Biochemist: An arginine sits on one strand of our target, a DUF538 domain-containing protein from flowering plants (Mesangiospermae), near loops bearing isoleucine and leucine.

The target sequence: MSQQVIANHRENAEVYTDPVVCKQKSLELLKEINMPNGLLPLEDIVEVGRNPETGFVWLKQNKAKEHKFKKIGKLVWYDTEVTAFVEDRRMKKLTGVKSKEILIWVTLSDITISDPESKKISFGTPTGLSRSFPVSAFEEEEEEEKEEKEEEKK

The starting design, a helical minibinder of 92 residues: SEEDQIEQLELIIQALKIKIEQVEEVLERGGREEGEELMEKIEDELDDAFEEYVEEKEEEGEDEEFEIFIRIIEMIIEVFKAVLKEIVKSYQ

Modelled complex:
């Protein structure tokens, strides 16, 4: 399924396969669309593609990953292929991402920051249900408390 | 918060409806035995997830409102299981 959509958008796309470059490009993408830098915490990215004409992006990794966003206690699952159509502050028709809602994994299809001043980011399902969280919950978490305070002087 | 809990319940109910559709599809393509197998797997997964959730929240020291929320979730699971069993049972 996603491989066919990726193939359809590969022409005229920027495609990267070096793991270091892939991680860098994923972070550049998030910054360009004004999304928090920890939104896609994928570490083993083996391919990143972006079609500037259609807004289609894809990220491939060797194996699916579960990531816990500590500030909100939310467990999110990222498949081996994550795809979306991106705009400023929005990822549409998202595939390959699920969140654990108490009992069950729920497919996510949209990520949106409607009002940047609200500091809220919303995750929507294919049926139109959504939940909102502080944007700060999706900013880098690996530098635990010791060094983060010193870096905020900029 | 109560608003956050309502949003979570809505998402759970929607996801459970999708699970019903999945069982119905398996029944149609693979018959009763395959449908029962999927049903039992789903029920086991829900029971395990519910137990895990309750254990996590007990560590947070929840109160009376949490107990009510847990009972609501438990009732939703029981209703879902009953509905799913009837769908599989009525398949002929």
């Amino acid at each position: 399924m996603s491989q066919q959509v990726i193939a359809n958008h590969r022409e005229n796309a920027e495609v990267y396969t070096d793991p270091v470059v892939c991680k860098q490009k994923s972070l550049e993408l998030l910054k360009e669309i004004n999304m928090p830098n920890g939104l896609l915490p994928l570490e083993d990215i083996v391919e990143v593609g972006r079609n500037p004409e259609t807004g289609f992006v894809w990220l491939k990794q060797n194996k699916a990953k579960e990531h816990k966003f500590k500030k909100i206690g939310k467990l999110v699952w990222y498949d081996t292929e994550v795809t979306a159509f991106v705009e400023d502050r929005r990822m549409k028709k998202l595939t390959g991402v699920k969140s654990k809602e108490i009992l069950i994994w729920v497919t996510l299809s949209d990520i949106t920051i409607s009002d940047p001043e609200s500091k809220k980011i919303s995750f929507g399902t294919p049926t139109g249900l959504s939940r909102s969280f502080p944007v700060s919950a999706f900013e880098e978490e690996e530098e635990e408390e010791k060094e983060e305070k010193e870096e905020e002087k900029k | 918060s109560e608003e956050d809990q309502i949003e979570q319940l809505e998402l759970i109910i929607q996801a459970l409806k999708i699970k019903i559709e999945q069982v119905e599809e398996v029944l149609e393509r693979g018959g009763r035995e395959e449908g029962e197998e999927l049903m039992e797997k789903i029920e086991d997964e829900l029971d395990d997830a519910f137990e895990e959730y309750v254990e996590e929240k007990e560590e947070e020291g929840e109160d009376e409102e949490f107990e009510i929320f847990i009972r609501i979730i438990e009732m939703i699971i029981e209703v879902f299981k009953a509905v799913l069993k009837e769908i599989v049972k009525s398949y002929q």

Structural biologist: Every structure and binding effect I describe is predicted by computation, with nothing measured at the bench. Each design is compared with the template, meaning the best one so far.

Biochemist: L16W/E52K changes the binder's first and second helices. The start has no reliable docking position, so neither old residue has assignable contacts. True or false: this strengthens binding.

Structural biologist: False; predicted binding gets weaker. This design also fails to settle on the target, leaving no contacts to explain the difference. The start remains the template.

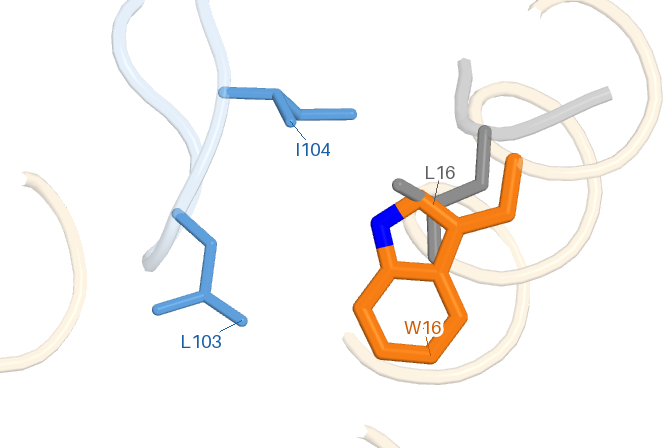
L16W near target Leu103 and Ile104, with the old side chain gray, the new one orange and target residues blue. Here and below, any dashes link polar atoms that lie close in one sampled model; a bond that most other predictions lack is treated as absent in the text.

Biochemist: I'm thinking about E7L/Q8T in the first helix, where Glu7 and Gln8 likewise have no defined partners. Worth it?

Structural biologist: Probably, yes. A large gain is predicted, and both substitutions enter the template. Leu7 lies against target Leu129 and Arg131, while Thr8 touches target Ile102 and hydrogen-bonds to Arg131. Arginine offers a hydrocarbon stem as well as a polar tip, and this pair plausibly suits both, though I can't divide the credit.

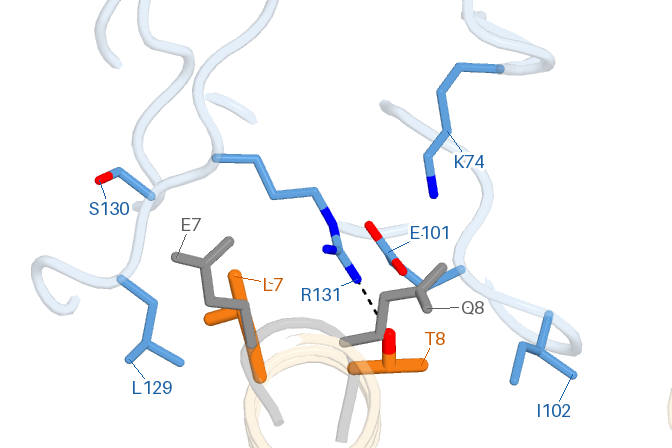
E7L/Q8T with target Glu101, Ile102, Leu129 and Arg131.

Biochemist: Binder Leu46, in the second helix, rests on target Leu103. Before I put L46M on the order sheet, does it hurt binding?

Structural biologist: No, it's predicted to help, and it is kept. Met46 still meets Leu103. Binder Ile12, Phe50 and Ile73 gain contacts with target Glu101, Leu103 and Ile102, respectively, while binder Glu10 eases off Leu129 and Ile12 leaves Ile104. Flexible methionine may let the helices seat differently.

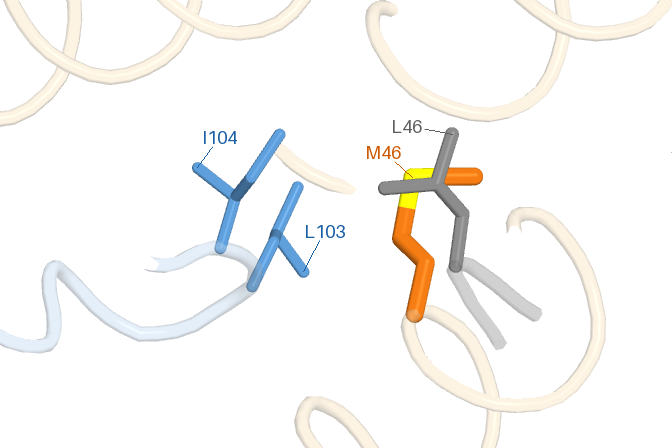
L46M beside target Leu103 and Ile104.

Biochemist: Binder Ala15 touches target Ile104, Tyr53 touches Ile102, and Ile73, in the third helix, meets Ile102 and Leu103. Is A15G/Y53F/I73L an improvement or a regression?

Structural biologist: A predicted improvement, so all three carry forward. Phe53 and Leu73 sit against target Ile102, Gly15 only grazes Ile104, and binder Lys19 loses its Ile104 contact. Dropping the tyrosine hydroxyl and shifting a branch may suit the greasy loop, but no substitution is tested alone.

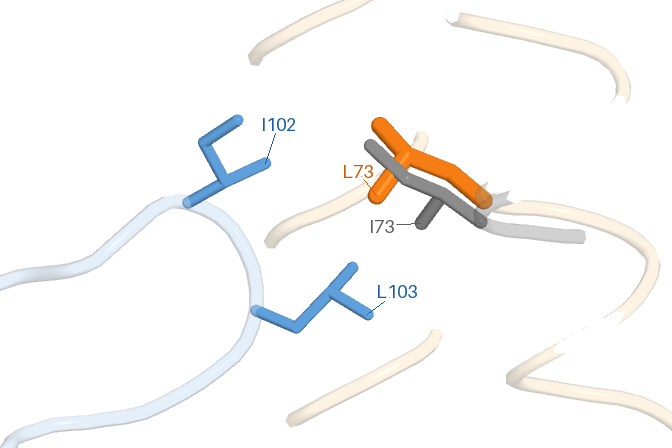
I73L beside target Ile102 and Leu103.

Biochemist: Binder Leu7 now leans on target Arg131, and Leu11 on Glu101, Leu129 and Arg131. Which better describes L7Y/L11I, a stronger binder than the template or a weaker one?

Structural biologist: A weaker one, as modelled, so the template stands. Tyr7 contacts target Ser130 and hydrogen-bonds to its backbone; Ile11 touches target Glu101, Val106 and Leu129. Both positions give up Arg131, which may cost more than the new contacts repay.

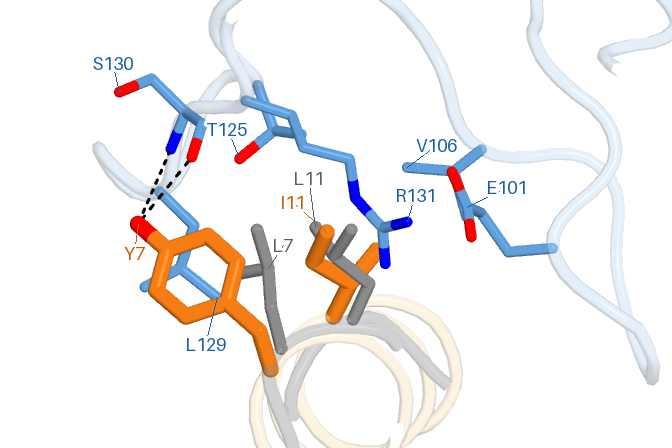
L7Y/L11I with target Glu101, Val106, Leu129, Ser130 and Arg131.

Biochemist: Binder Asp4 forms a salt bridge with target Arg131, Leu11 has those same three partners, and Met46 meets target Leu103. Is D4M/L11Q/M46V an improvement?

Structural biologist: No, it's a large predicted step backward, and is dropped. Met4 merely brushes target Arg131 and Phe133, Gln11 keeps Glu101 and Arg131 but loses Leu129, and Val46 still reaches Leu103. Removing a charge pair while making a hydrophobic contact polar could explain it, and the shorter valine may contribute.

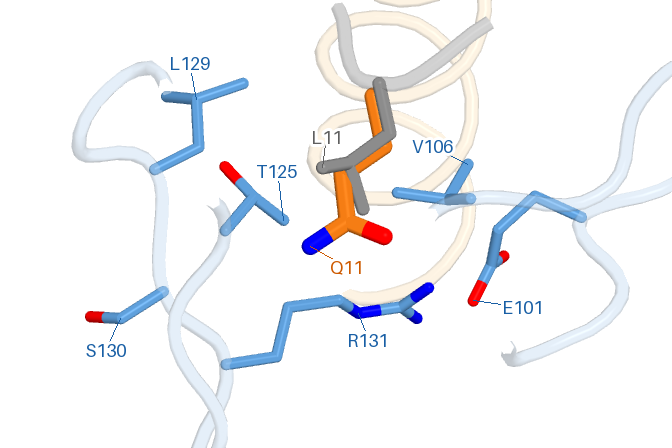
L11Q with target Glu101, Leu129 and Arg131.

Biochemist: L11N/F53W/L73Y replaces that same binder leucine, plus Phe53 and Leu73, which both touch target Ile102. True or false: it strengthens binding.

Structural biologist: False; computed binding is far weaker, and the template stays. No dependable arrangement emerges, so I can only infer a cause: asparagine is short and polar for Leu11's place, and the larger rings may crowd the target loop.

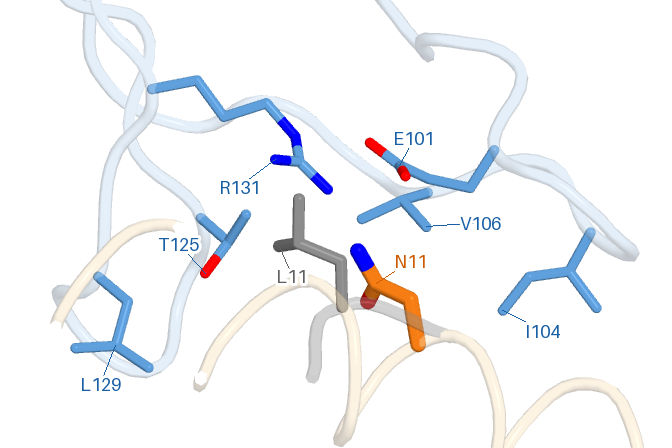
L11N with target Glu101, Val106, Leu129 and Arg131.

Biochemist: Binder Glu10 hardly reaches target Leu129. Is E10D worth it?

Structural biologist: Not for binding; no real change is expected, and Glu10 stays. Asp10 also just skims Leu129. Shortening a marginal side chain while preserving its charge probably disturbs little.

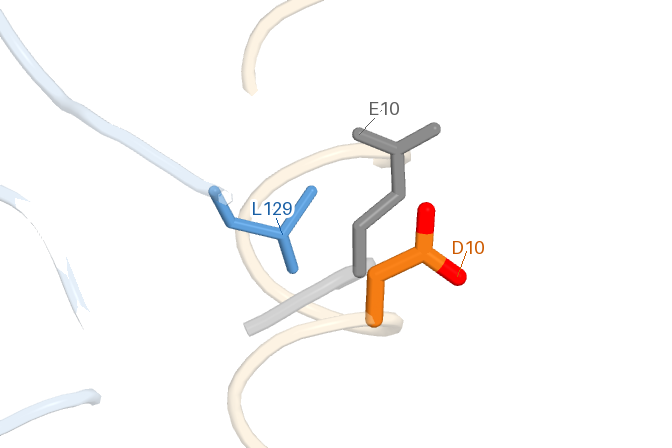
E10D beside target Leu129.

Biochemist: Binder Leu7 contacts target Arg131, while Ala49 and Phe50 lie against target Leu103. Before I order L7Y/A49V/F50E, does it hurt?

Structural biologist: Yes, predicted binding suffers badly, so we keep the template. The binder no longer has a clear placement. Glutamate beside the nonpolar Leu103 is a reasonable suspect, but valine adds bulk there too, and Tyr7 has already appeared in a design that lost ground.

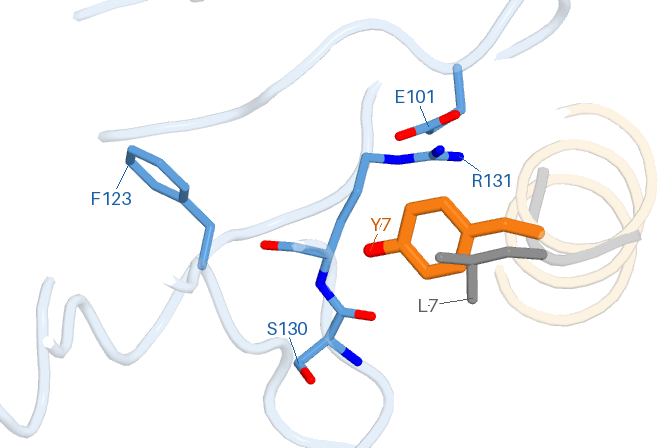
L7Y, with the variant laid onto the earlier design's pose, near target Glu101, Phe123, Ser130 and Arg131.

Biochemist: Binder Glu10 grazes target Leu129, Ile18 has no regular partner, and Ile77 touches target Leu103. Is E10R/I18Q/I77K a stronger binder or a weaker one?

Structural biologist: A stronger one by prediction, and it becomes the template. Arg10 lies along target Leu129, and Lys77 retains Leu103, presumably through their hydrocarbon stems. Gln18 rests against target Thr107 and hydrogen-bonds to its side chain and backbone. Binder Lys19 regains target Ile104, though it nears the like charge of target Lys98. The broader interface may explain the gain, but the credit belongs to the set.

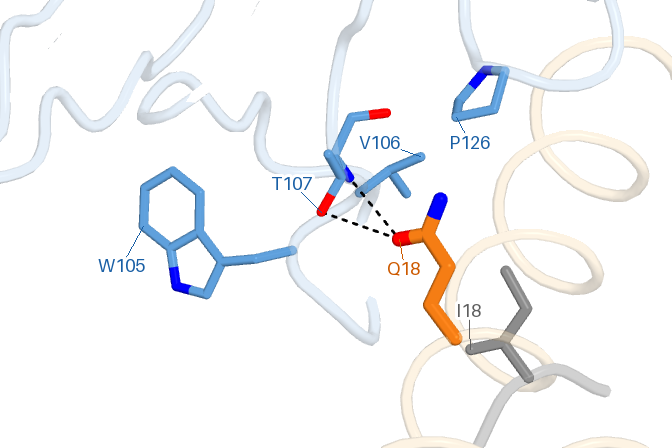
I18Q with target Trp105, Val106, Thr107 and Pro126.

Biochemist: Binder Leu7 touches target Arg131, Thr8 hydrogen-bonds to it and contacts Ile102, and Met46 was last seen against Leu103. Is L7M/T8S/M46I an improvement over the template?

Structural biologist: No, it's a predicted step backward and isn't kept. Met7 retains Arg131, and Ile46 touches target Leu103 and Ile104. Ser8 preserves the hydrogen bond but loses Ile102, suggesting that threonine's methyl group is useful, although the other substitutions could also be responsible.

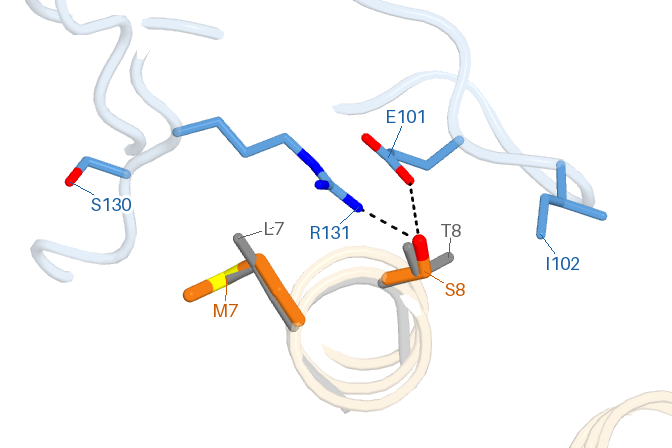
L7M/T8S with target Glu101, Ile102, Ser130 and Arg131.

Biochemist: Binder Gln14 hydrogen-bonds to target Thr127 and touches both it and Leu129. Binder Glu28 and Ala82 make no lasting target contact. Does Q14V/E28R/A82R improve on the template?

Structural biologist: Yes, an improvement is predicted, and all three are adopted. Val14 sits against target Thr125, and binder Leu7 recovers Leu129, while Gln18 loses its bond to the side chain of target Thr107. A compact valine may fit better here. Neither new arginine engages the target steadily, but effects through overall charge or the binder's fold remain possible.

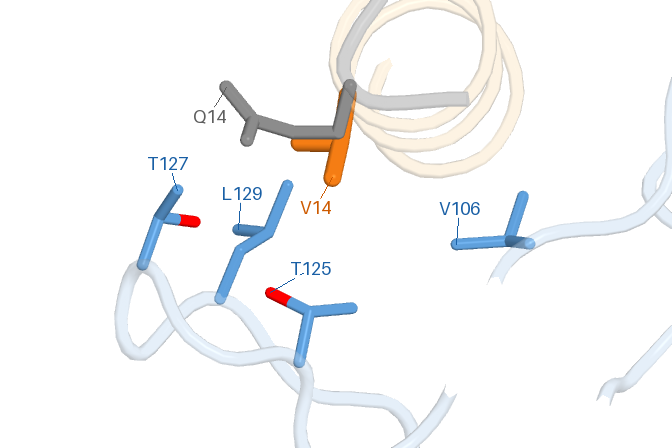
Q14V with target Val106, Thr125, Thr127 and Leu129.

Biochemist: Glu55, in the binder's second helix, has no consistent target partner. True or false: E55A strengthens binding.

Structural biologist: False; predicted binding is essentially unchanged, and so the template stays. Ala55 finds no partner either, as fits a position outside the interface.

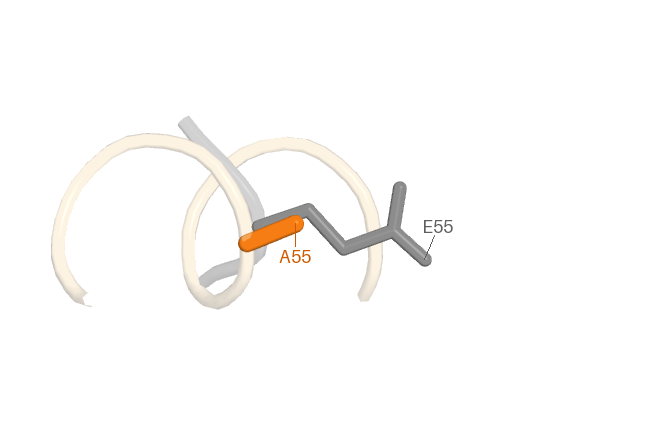
E55A, with no target residue close enough to draw.

Biochemist: I'm considering L16A/E59A/D63S. Binder Leu16 rests on target Ile104, while Glu59 and Asp63 have no stable contacts across the interface. Worth it?

Structural biologist: Not for binding; it's expected to perform about the same and isn't adopted. Ala16 scarcely reaches Ile104, and the other two remain unengaged. Leu16's contact seems dispensable, at least in this combination.

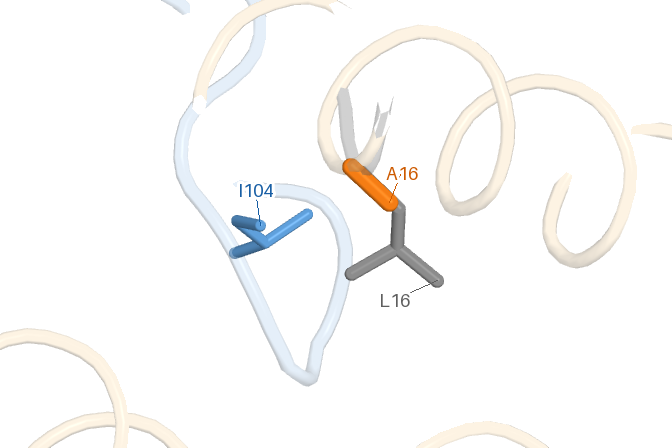
L16A beside target Ile104.

Biochemist: Binder Asp4 pairs with the charge of target Arg131. Before D4E goes on the order sheet, does it hurt binding?

Structural biologist: No, it's computed to be essentially neutral, and Asp4 stays. Glu4 makes the same salt bridge, suggesting that the charge matters more than the exact reach.

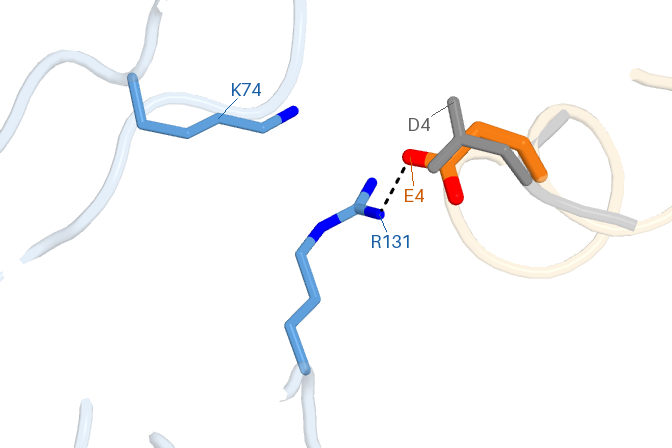
D4E with target Lys74 and Arg131.

Biochemist: Binder Leu16 contacts target Ile104, and Leu84, in the third helix, has no persistent target contact. Is L16A/L84F an improvement or a regression?

Structural biologist: A large predicted regression, so the template holds. Ala16 brushes target Leu103, and Phe84 stays unengaged. Other contacts shift: binder Ile12 loses target Glu101, Val14 loses Thr125, and Gln18 loses its bond to the Thr107 backbone. Binder Ile12 and Phe50 gain target Ile102, and Glu56 forms a salt bridge with target Lys68. Since L16A is tolerated in other company, the bulky phenylalanine may be disturbing the helical bundle, but it is never tested alone.

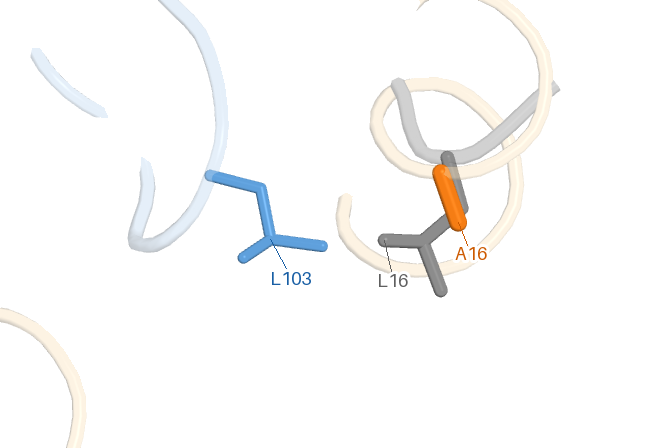
L16A near target Leu103, with the old binder laid onto the new pose.

Biochemist: Which design comes out best overall?

Structural biologist: The one carrying E7L/Q8T/E10R/Q14V/A15G/I18Q/E28R/L46M/Y53F/I73L/I77K/A82R. It is predicted to bind far better than the start, with a confidently modelled interface.

Its sequence: SEEDQILTLRLIIVGLKQKIEQVEEVLRRGGREEGEELMEKIEDEMDDAFEEFVEEKEEEGEDEEFEIFIRILEMIKEVFKRVLKEIVKSYQ

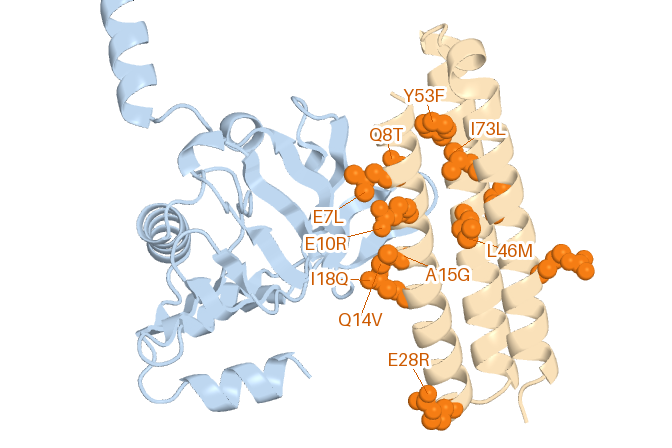
The whole final complex, with the target pale blue, the binder pale orange and side chains that differ from the start as orange spheres.

Biochemist: So what does this target want from a binder?

Structural biologist: The predictions favor surrounding target Arg131 from the first helix: an acidic residue at binder position 4, threonine at 8 for a hydrogen bond, and leucines at 7 and 11 that also cover target Leu129. Along that helix, the favored combinations put Arg10 against Leu129, compact Val14 against target Thr125, and Gln18 within hydrogen-bonding reach of the target's Thr107 backbone.

They also favor a largely nonpolar cradle for the target's Ile102 and Leu103, built from binder Ile12, Ala49, Phe50, Phe53, Phe69, Leu73 and the long side chain of Lys77. Methionine is preferred to leucine at 46, though it isn't among the final contacts.

The changes to avoid all come from combined substitutions, so each is only a suspect: polar or beta-branched residues at 11, tyrosine at 7, losing the acid at 4 or the methyl at 8, beta-branching at 46, a charge at 50, and extra bulk at 49, 53, 73 or 84.